The target is the lipid/polyisoprenoid-binding YceI-like domain-containing protein.

Target sequence: MKRTSLLLAAALLAAAPAFAASQKIDTSKSFIRFVSKQMNVPVEGKFKKFEGNVDFDPKKPEAAKAEFEVELGSIDMGSPEGETEAVRPLWFNTAQFPKAKFVAATVKAAGPNKYEAAGALTIKGISQNITTSFTLNDASGTRTVEGTFTLKRLQFKIGEKQWADTETVADDVLVKYRFVLPL

Starting minibinder sequence: SIAEVEFIKEQIRKLYRKERRTKRELASGHPKEPPKKLRGKIDAIQFSILVLKQVLRKAEAAL

In silico complex, binder last:
Amino acid sequence: MKRTSLLLAAALLAAAPAFAASQKIDTSKSFIRFVSKQMNVPVEGKFKKFEGNVDFDPKKPEAAKAEFEVELGSIDMGSPEGETEAVRPLWFNTAQFPKAKFVAATVKAAGPNKYEAAGALTIKGISQNITTSFTLNDASGTRTVEGTFTLKRLQFKIGEKQWADTETVADDVLVKYRFVLPL
Amino acid sequence: SIAEVEFIKEQIRKLYRKERRTKRELASGHPKEPPKKLRGKIDAIQFSILVLKQVLRKAEAAL
């Protein structure tokens, strides 16, 4: 007759996992700029609207994740006529393809505070593999990522038909970026 | 710089020459390319001249 009840209070130590959660870039301190040459004259521009999400540990670069999206209609090149043309069907065709997207595939160390990323850049529905070198600078509770890469605009069908003449508008476009993250 | 301004001016002159050549081909009756394509090239050259003139004004203002 009659049950022995043992109540074991299990203390669940729920250590919140220390996830290196994906962080949104601080767009107000970040930029995406480019240089396009017309008749070998540098024409500089930028994109005013973009987003990025980055999960990056410098000690584990191979585990990094990064995605960036650019609103192509936010182009600013100091030329209203150029900006109007850039969104048209022969260029970005932003009515059908409003955004460019980059998804990192690999990241590796390339020296002190230096890294190399490779990934897929999609513009105008066309994906190309891009390699970019970047540096880190950690200061004042922020991480600044700066780098460059060159793309060939015609591989994305940017500037087709009468604009495919690379003497008038060069095929190479230099992209410069700075992305700021909270630490 | 003065050198940058002179370089931009020379490129604009090259574009005007290219426009004239393309217009002559269109008017020749024996064009090597379809007339629609030649008109498109003229339009593209004219837009490029317009853009470079804006870059020129900026470069001149920086002197």
């Amino acid at each position: 007759m009659k049950r022995t009840s043992l109540l074991l209070a299990a203390a669940l130590l729920a250590a919140a996992p220390a996830f290196a959660a994906s962080q949104k870039i601080d767009t107000s301190k970040s930029f995406i700029r480019f240089v396009s040459k017309q008749m070998n004259v540098p024409v500089e521009g930028k994109f005013k609207k973009f987003e990025g999400n980055v999960d990056f540990d410098p000690k584990k670069p191979e585990a990094a994740k990064a995605e960036f999206e650019v609103e192509l209609g936010s182009i600013d090149m100091g030329s209203p006529e150029g900006e109007t043309e850039a969104v048209r069907p022969l260029w970005f065709n932003t009515a059908q393809f409003p955004k460019a997207k980059f998804v990192a595939a690999t990241v590796k160390a390339a020296g002190p505070n230096k890294y190399e990323a490779a990934g897929a850049l999609t513009i105008k529905g066309i994906s190309q593999n891009i390699t970019t070198s970047f540096t880190l600078n950690d200061a004042s509770g922020t991480r600044t990522v700066e780098g460059t890469f060159t793309l060939k605009r015609l591989q994305f069908k940017i500037g087709e038909k009468q604009w495919a003449d690379t003497e008038t508008v060069a095929d190479d476009v230099l992209v410069k970026y700075r992305f700021v993250l909270p630490l | 710089s003065i050198a940058e301004v002179e370089f931009i001016k020379e490129q604009i002159r090259k574009l005007y020459r290219k426009e004239r050549r393309t217009k002559r081909e269109l008017a020749s009756g024996h064009p090597k390319e379809p007339p629609k394509k030649l008109r498109g090239k003229i339009d593209a050259i004219q837009f490029s001249i317009l853009v470079l003139k804006q870059v020129l004004r900026k470069a001149e203002a920086a002197l």

All structures and binding effects described here are computed predictions, not measurements.

Problem 1. Leu50, in the binder's second helix, rests against target Glu81. What does Leu50Asn do to the starting design, which serves as the first reference?

Solution. Predicted affinity is essentially unchanged, and the reference stays. Asn50 makes no lasting contact with the target, suggesting that the leucine's packing contributes little.

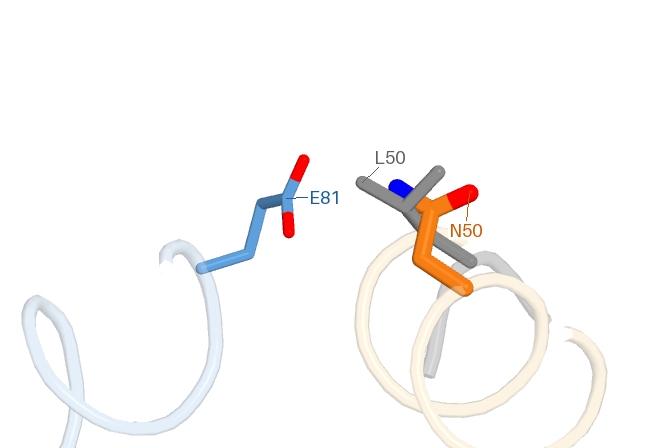
Leu50Asn near target Glu81, with the old side chain gray, the new one orange and target residues blue. Only one of the repeated predictions is pictured each time, with dashes for its possible hydrogen bonds; the text counts only contacts that most of the models share.

Problem 2. Binder Lys18, in the first helix, forms a salt bridge with target Asp165 and a hydrogen bond to Thr168. Binder Lys41, in the second, grazes target Gln162. How does Lys18Ala+Lys41Gln fare?

Solution. The pair is expected to reduce affinity and is dropped. Gln41 still grazes Gln162, while Ala18 loses both polar interactions. That loss is the likelier cause, although the mutations are not tested separately.

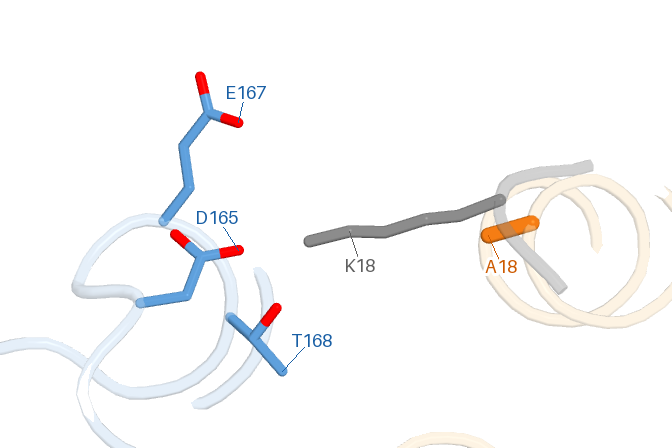
Lys18Ala with target Asp165, Glu167 and Thr168.

Problem 3. Ile8, in the binder's first helix, lies against target Val41. What follows from Ile8Tyr?

Solution. The mutation is computed to be neutral and is not kept. Tyr8 meets the same valine, so the larger ring apparently adds nothing useful.

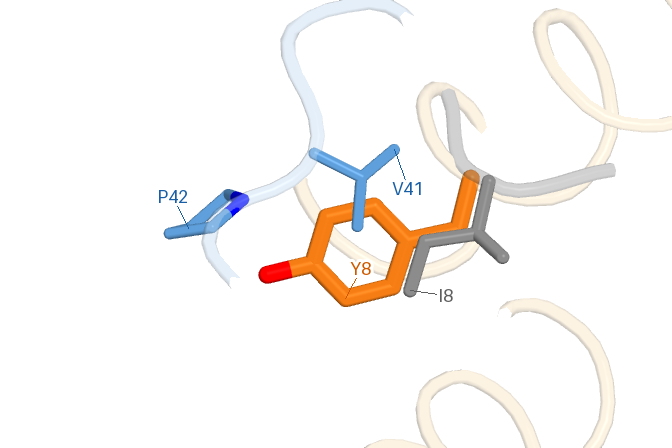
Ile8Tyr with target Val41 and Pro42.

Problem 4. Binder Phe7, in the first helix, covers target Asn40 and Val41. Binder Gln54, in the second, hydrogen-bonds to target Ser79 and Glu81. What is the effect of Phe7Ser+Gln54Tyr?

Solution. Predicted affinity decreases, so the reference stands. Ser7 loses touch with the target, and Tyr54 lies against target Ser79 and Pro80 without the hydrogen bonds. Either loss could be responsible.

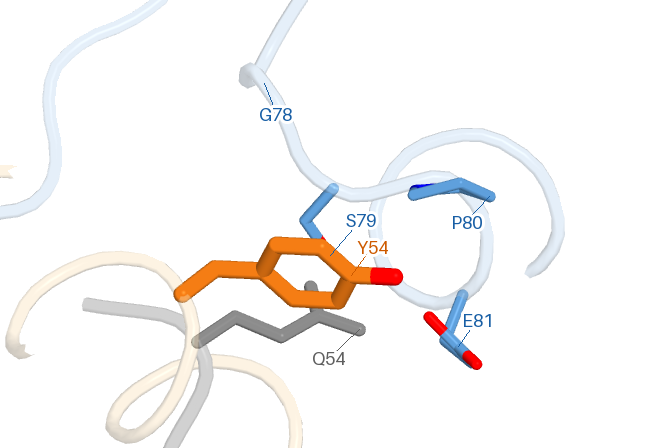
Gln54Tyr with target Gly78, Ser79, Pro80 and Glu81.

Problem 5. Ala44, in the binder's second helix, touches Gln162 and Trp163 in a target helix. How does Ala44Met compare?

Solution. This design is expected to be a stronger binder and becomes the reference. Met44 keeps both contacts and also reaches target Thr168. Its long, flexible, nonpolar side chain probably fills space that a methyl group leaves empty.

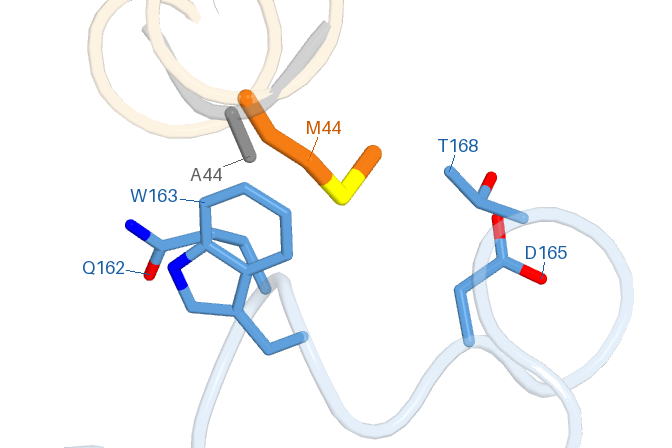
Ala44Met with target Gln162, Trp163, Asp165 and Thr168.

Problem 6. In the binder's second helix, Ile45 has no consistent target contact, while Val51 meets target Gln38 and Val43. What does Ile45Tyr+Val51Thr do?

Solution. The pair is computed to be favorable, and both mutations enter the reference. Tyr45 brushes target Asp165 and Thr168, Thr51 keeps the valine's partners, and binder Lys18 shifts its salt bridge from target Asp165 to Glu167. The added hydroxyls may suit these partly polar surroundings, but the contacts single out neither mutation.

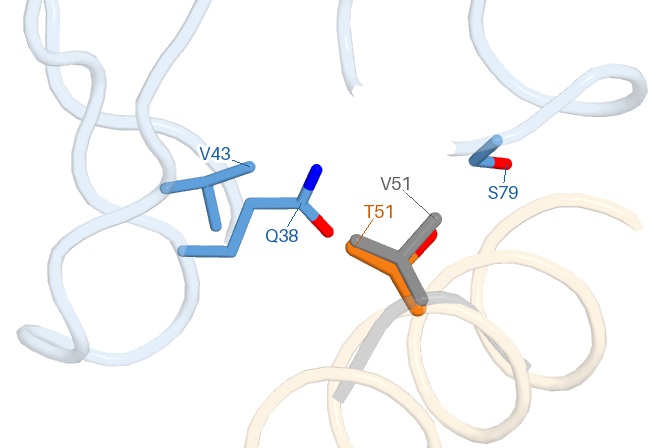
Val51Thr with target Gln38, Val43 and Ser79.

Problem 7. Val55, late in the binder's second helix, sits against target Val41. Does Val55Ala change predicted affinity?

Solution. Not appreciably, and the reference keeps valine. Ala55 only skims Val41, which suggests that close packing here matters little.

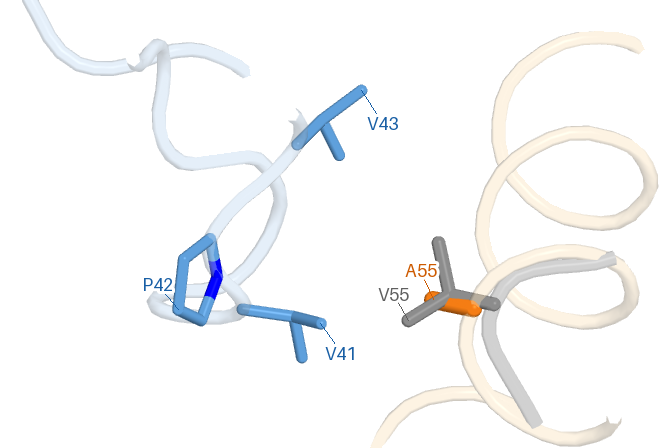
Val55Ala with target Val41, Pro42 and Val43.

Problem 8. Phe47, in the binder's second helix, contacts the target's helical residues Glu81, Gly82, Glu85 and Trp163. What happens with Phe47Tyr?

Solution. Predicted affinity holds level, and the mutation is set aside. Tyr47 retains all these partners except Gly82, and its hydroxyl appears to gain no hydrogen bond to the target.

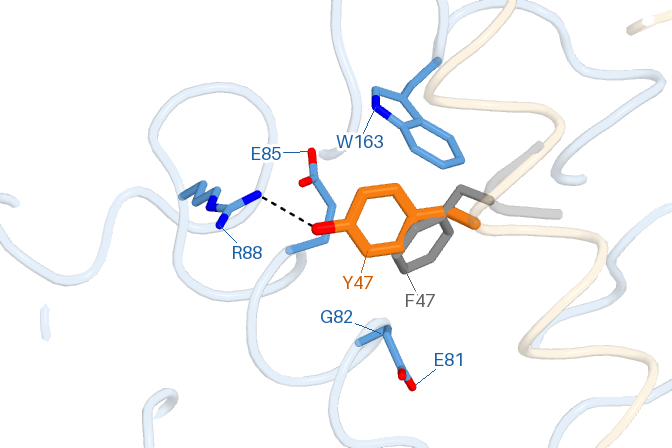
Phe47Tyr with target Glu81, Gly82, Glu85, Arg88 and Trp163.

Problem 9. Binder Phe7 lies over target Asn40 and Val41, and binder Tyr45 lightly touches target Asp165 and Thr168. How does Phe7Leu+Tyr45Phe fare?

Solution. The design is expected to be a weaker binder and is discarded. Leu7 holds no stable contact, and Phe45 brushes only Thr168. Losing the ring at position 7 is a plausible cause, though the missing tyrosine hydroxyl may also count.

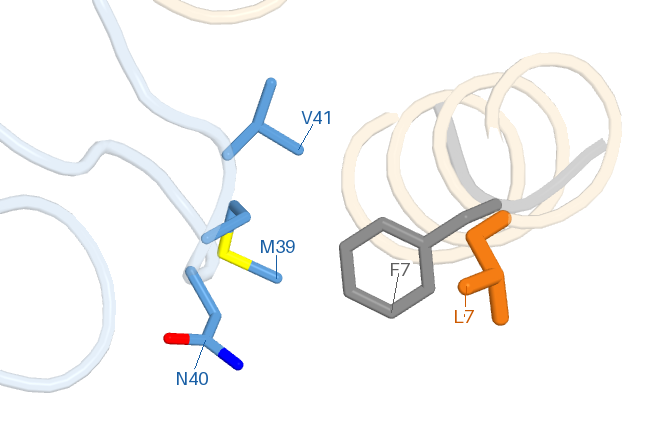
Phe7Leu with target Met39, Asn40 and Val41.

Problem 10. Binder Phe47 still sits among target Glu81, Gly82, Glu85 and Trp163. What is the effect of Phe47Ile?

Solution. Predicted affinity increases, making this the reference. Ile47 contacts Glu81, Glu85 and Trp163. New hydrogen bonds join the backbone of binder Gly40 to target Gln162, and binder Thr51 to target Ser79. Binder Ser48 and Gln54 lose theirs to target Gln38 and Ser79, respectively. The smaller, branched side chain may let the helix settle into a better fit.

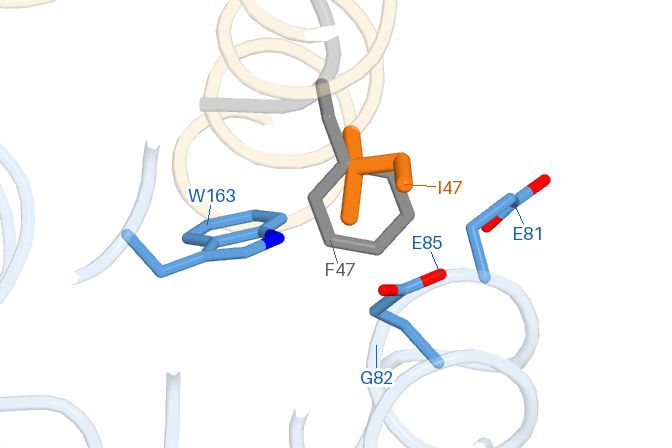
Phe47Ile with target Glu81, Gly82, Glu85 and Trp163.

Problem 11. Ser48, in the binder's second helix, now only skims target Gln38, Trp163 and Thr168. What does Ser48Ala do?

Solution. It is computed to be neutral and is not adopted. Ala48 remains in light contact with Gln38 and Thr168, so the hydroxyl seems dispensable.

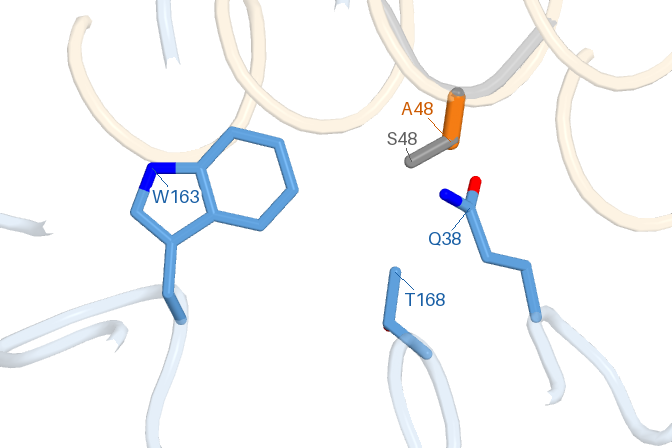
Ser48Ala with target Gln38, Trp163 and Thr168.

Problem 12. Binder Ile47 meets target Glu81, Glu85 and Trp163, while binder Gln54 rests on target Gly78. How does Ile47Phe+Gln54His compare?

Solution. The combination is computed to be unfavorable, and the reference stays. His54 touches target Ser79 and hydrogen-bonds to Glu81, but Phe47 misses Glu81, and binder Thr51 loses its hold on Ser79. Undoing the earlier isoleucine mutation probably contributes; the histidine's own effect is unresolved.

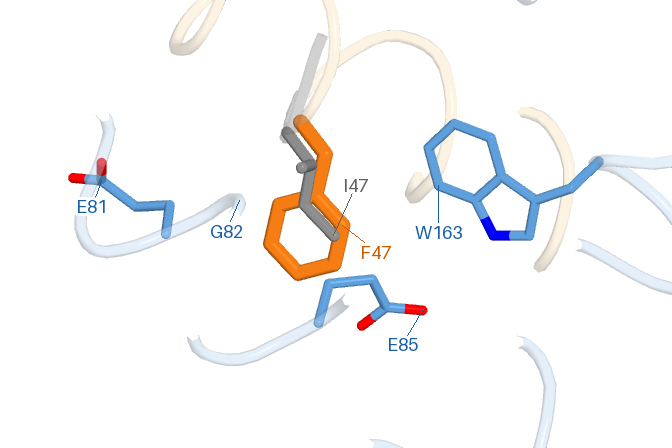
Ile47Phe with target Glu81, Gly82, Glu85 and Trp163.

Problem 13. Binder Lys41 makes glancing contact with target Gln162. What follows from Lys41Leu?

Solution. Expected affinity is about the same, so lysine remains. Leu41 sits more firmly against Gln162, but nonpolar contact with this polar residue seems to offer little.

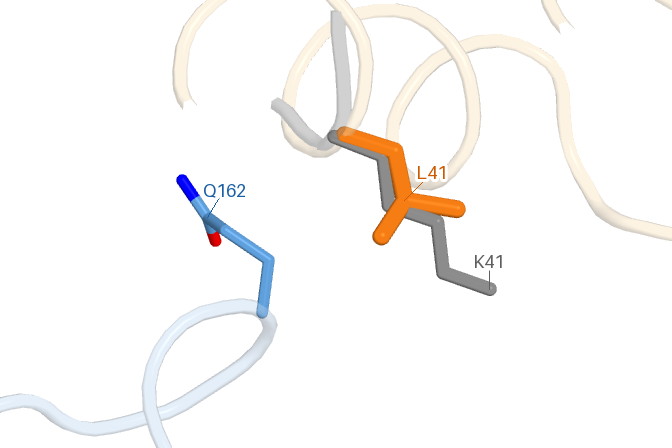
Lys41Leu with target Gln162.

Problem 14. Binder Leu50 touches target Glu81. Binder Thr51 contacts target Gln38 and Val43 and hydrogen-bonds to Ser79. What does Leu50Tyr+Thr51Val do?

Solution. The pair is computed to be neutral, and neither is kept. Tyr50 gains a hydrogen bond to Glu81, while Val51 trades Ser79 for target Met77. The changes may cancel, or each may be small.

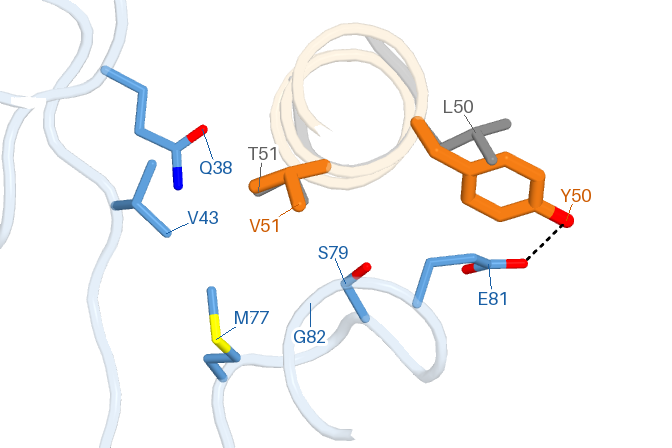
Leu50Tyr+Thr51Val with target Gln38, Val43, Met77, Ser79, Glu81 and Gly82.

Problem 15. Binder Ser48 grazes target Gln38, Trp163 and Thr168, and binder Thr51 meets target Gln38, Val43 and Ser79. How does Ser48Ala+Thr51Ile fare?

Solution. Predicted affinity hardly moves, leaving the reference in place. The backbone of Ala48 hydrogen-bonds to Gln38, and Ile51 gives up Ser79 but reaches target Met77 and Gly82. These gains may offset the lost hydrogen bond.

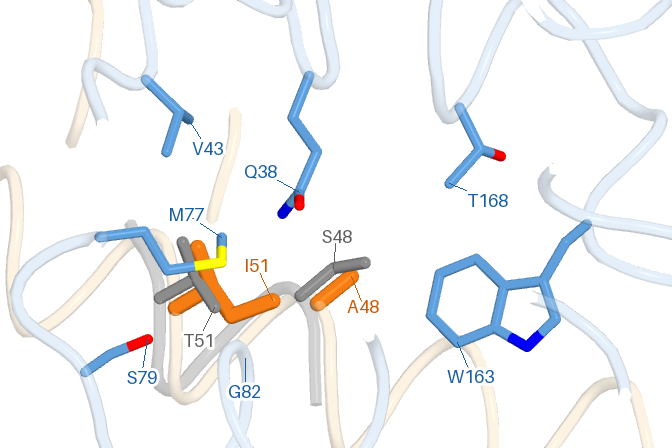
Ser48Ala+Thr51Ile with target Gln38, Val43, Met77, Ser79, Gly82, Trp163 and Thr168.

Problem 16. Binder Thr51 lies between target strand residues Gln38 and Val43 and loop residue Ser79. What is the effect of Thr51Ser?

Solution. The design is expected to bind about equally well and is not carried forward. Ser51 loses the threonine's packing and hydrogen-bonds to Gln38 instead of Ser79. The site seems to offer alternative polar partners.

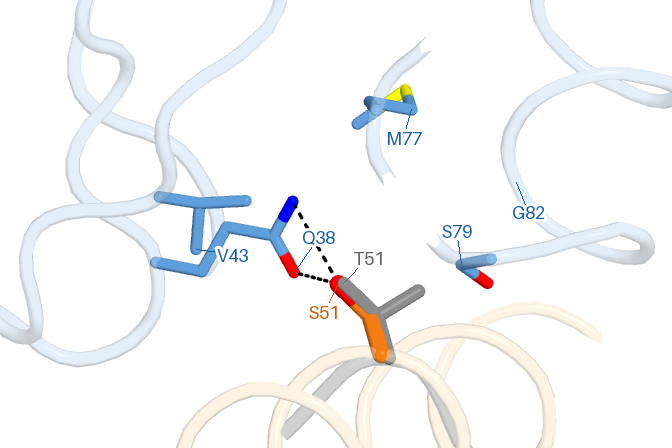
Thr51Ser with target Gln38, Val43, Met77, Ser79 and Gly82.

Problem 17. In the binder's first helix, Phe7 contacts target Asn40 and Val41, and Gln11 contacts target Met39 and Val41. What happens with Phe7His+Gln11Leu?

Solution. These mutations are expected to reduce affinity and are dropped. His7 has no lasting contact and Leu11 keeps only Met39, although binder Lys14 gains a salt bridge to target Glu167. Poorer coverage of Val41 is a likely cause, to which either mutation could contribute.

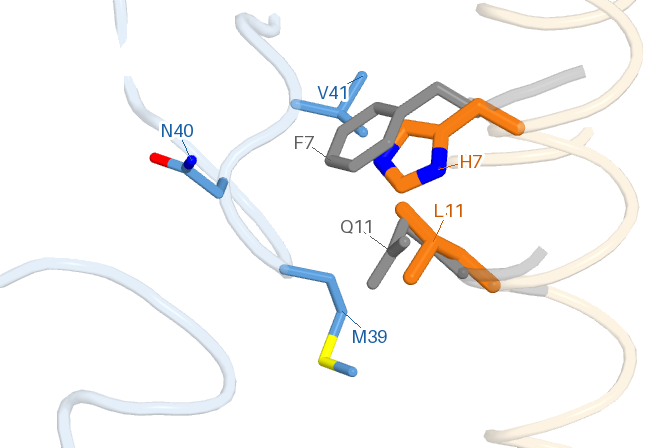
Phe7His+Gln11Leu with target Met39, Asn40 and Val41.

Problem 18. Binder Thr51 touches target Gln38 and Val43 and hydrogen-bonds to Ser79. What does Thr51Ile do alone?

Solution. It is computed to be neutral, and threonine stays. Ile51 again exchanges Ser79 for target Met77 and Gly82, suggesting that extra packing can stand in for the hydrogen bond.

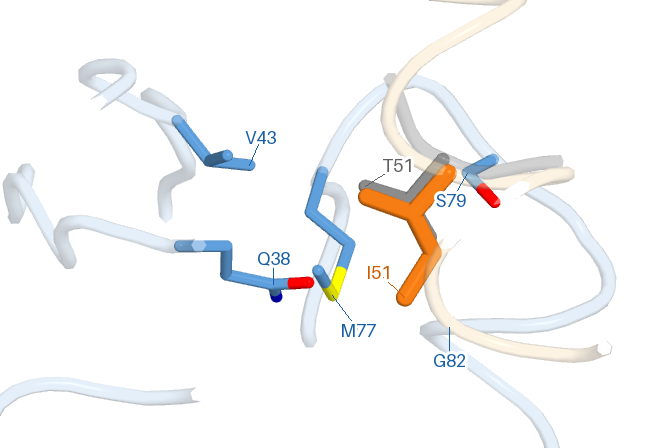
Thr51Ile with target Gln38, Val43, Met77, Ser79 and Gly82.

The best design overall is that of Problem 10. It carries Ala44Met+Ile45Tyr+Phe47Ile+Val51Thr and is expected to be a far stronger binder than the starting design, with a confidently predicted interface.

Final sequence: SIAEVEFIKEQIRKLYRKERRTKRELASGHPKEPPKKLRGKIDMYQISILTLKQVLRKAEAAL

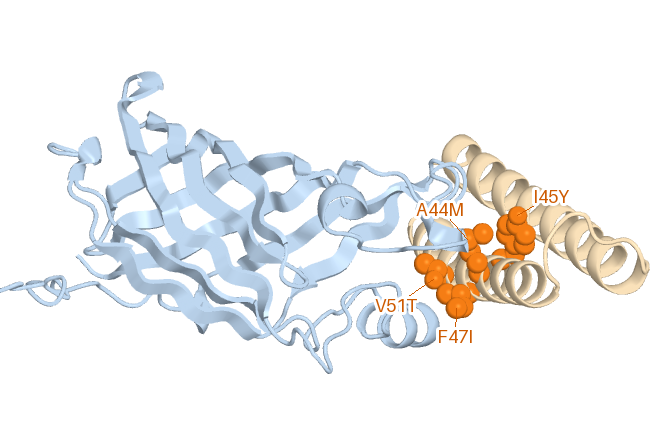
The final complex, with the target pale blue, the binder pale orange and side chains that differ from the start as orange spheres.

On the binder's second helix, the predictions favor nonpolar side chains fitted around target Trp163: a long methionine at 44, and a compact isoleucine at 47 in preference to an aromatic ring. Tyr45 and Thr51 are favored as a pair, but serine and isoleucine serve about equally at 51, so the hydrogen bond to target Ser79 appears optional. Binder positions 8, 41, 48, 50 and 55 tolerate the single mutations tried, without predicted gain.

On the first helix, the predictions favor keeping aromatic Phe7 and Gln11 against the target stretch from Met39 to Val41, and positively charged Lys18 near target Asp165 and Glu167. They argue against replacing these binder residues, or Gln54 beside the target's Gly78 loop, though that evidence comes only from paired mutations. The most consistent warning concerns Phe7: every design that replaces it loses the packing there and is predicted to bind more weakly.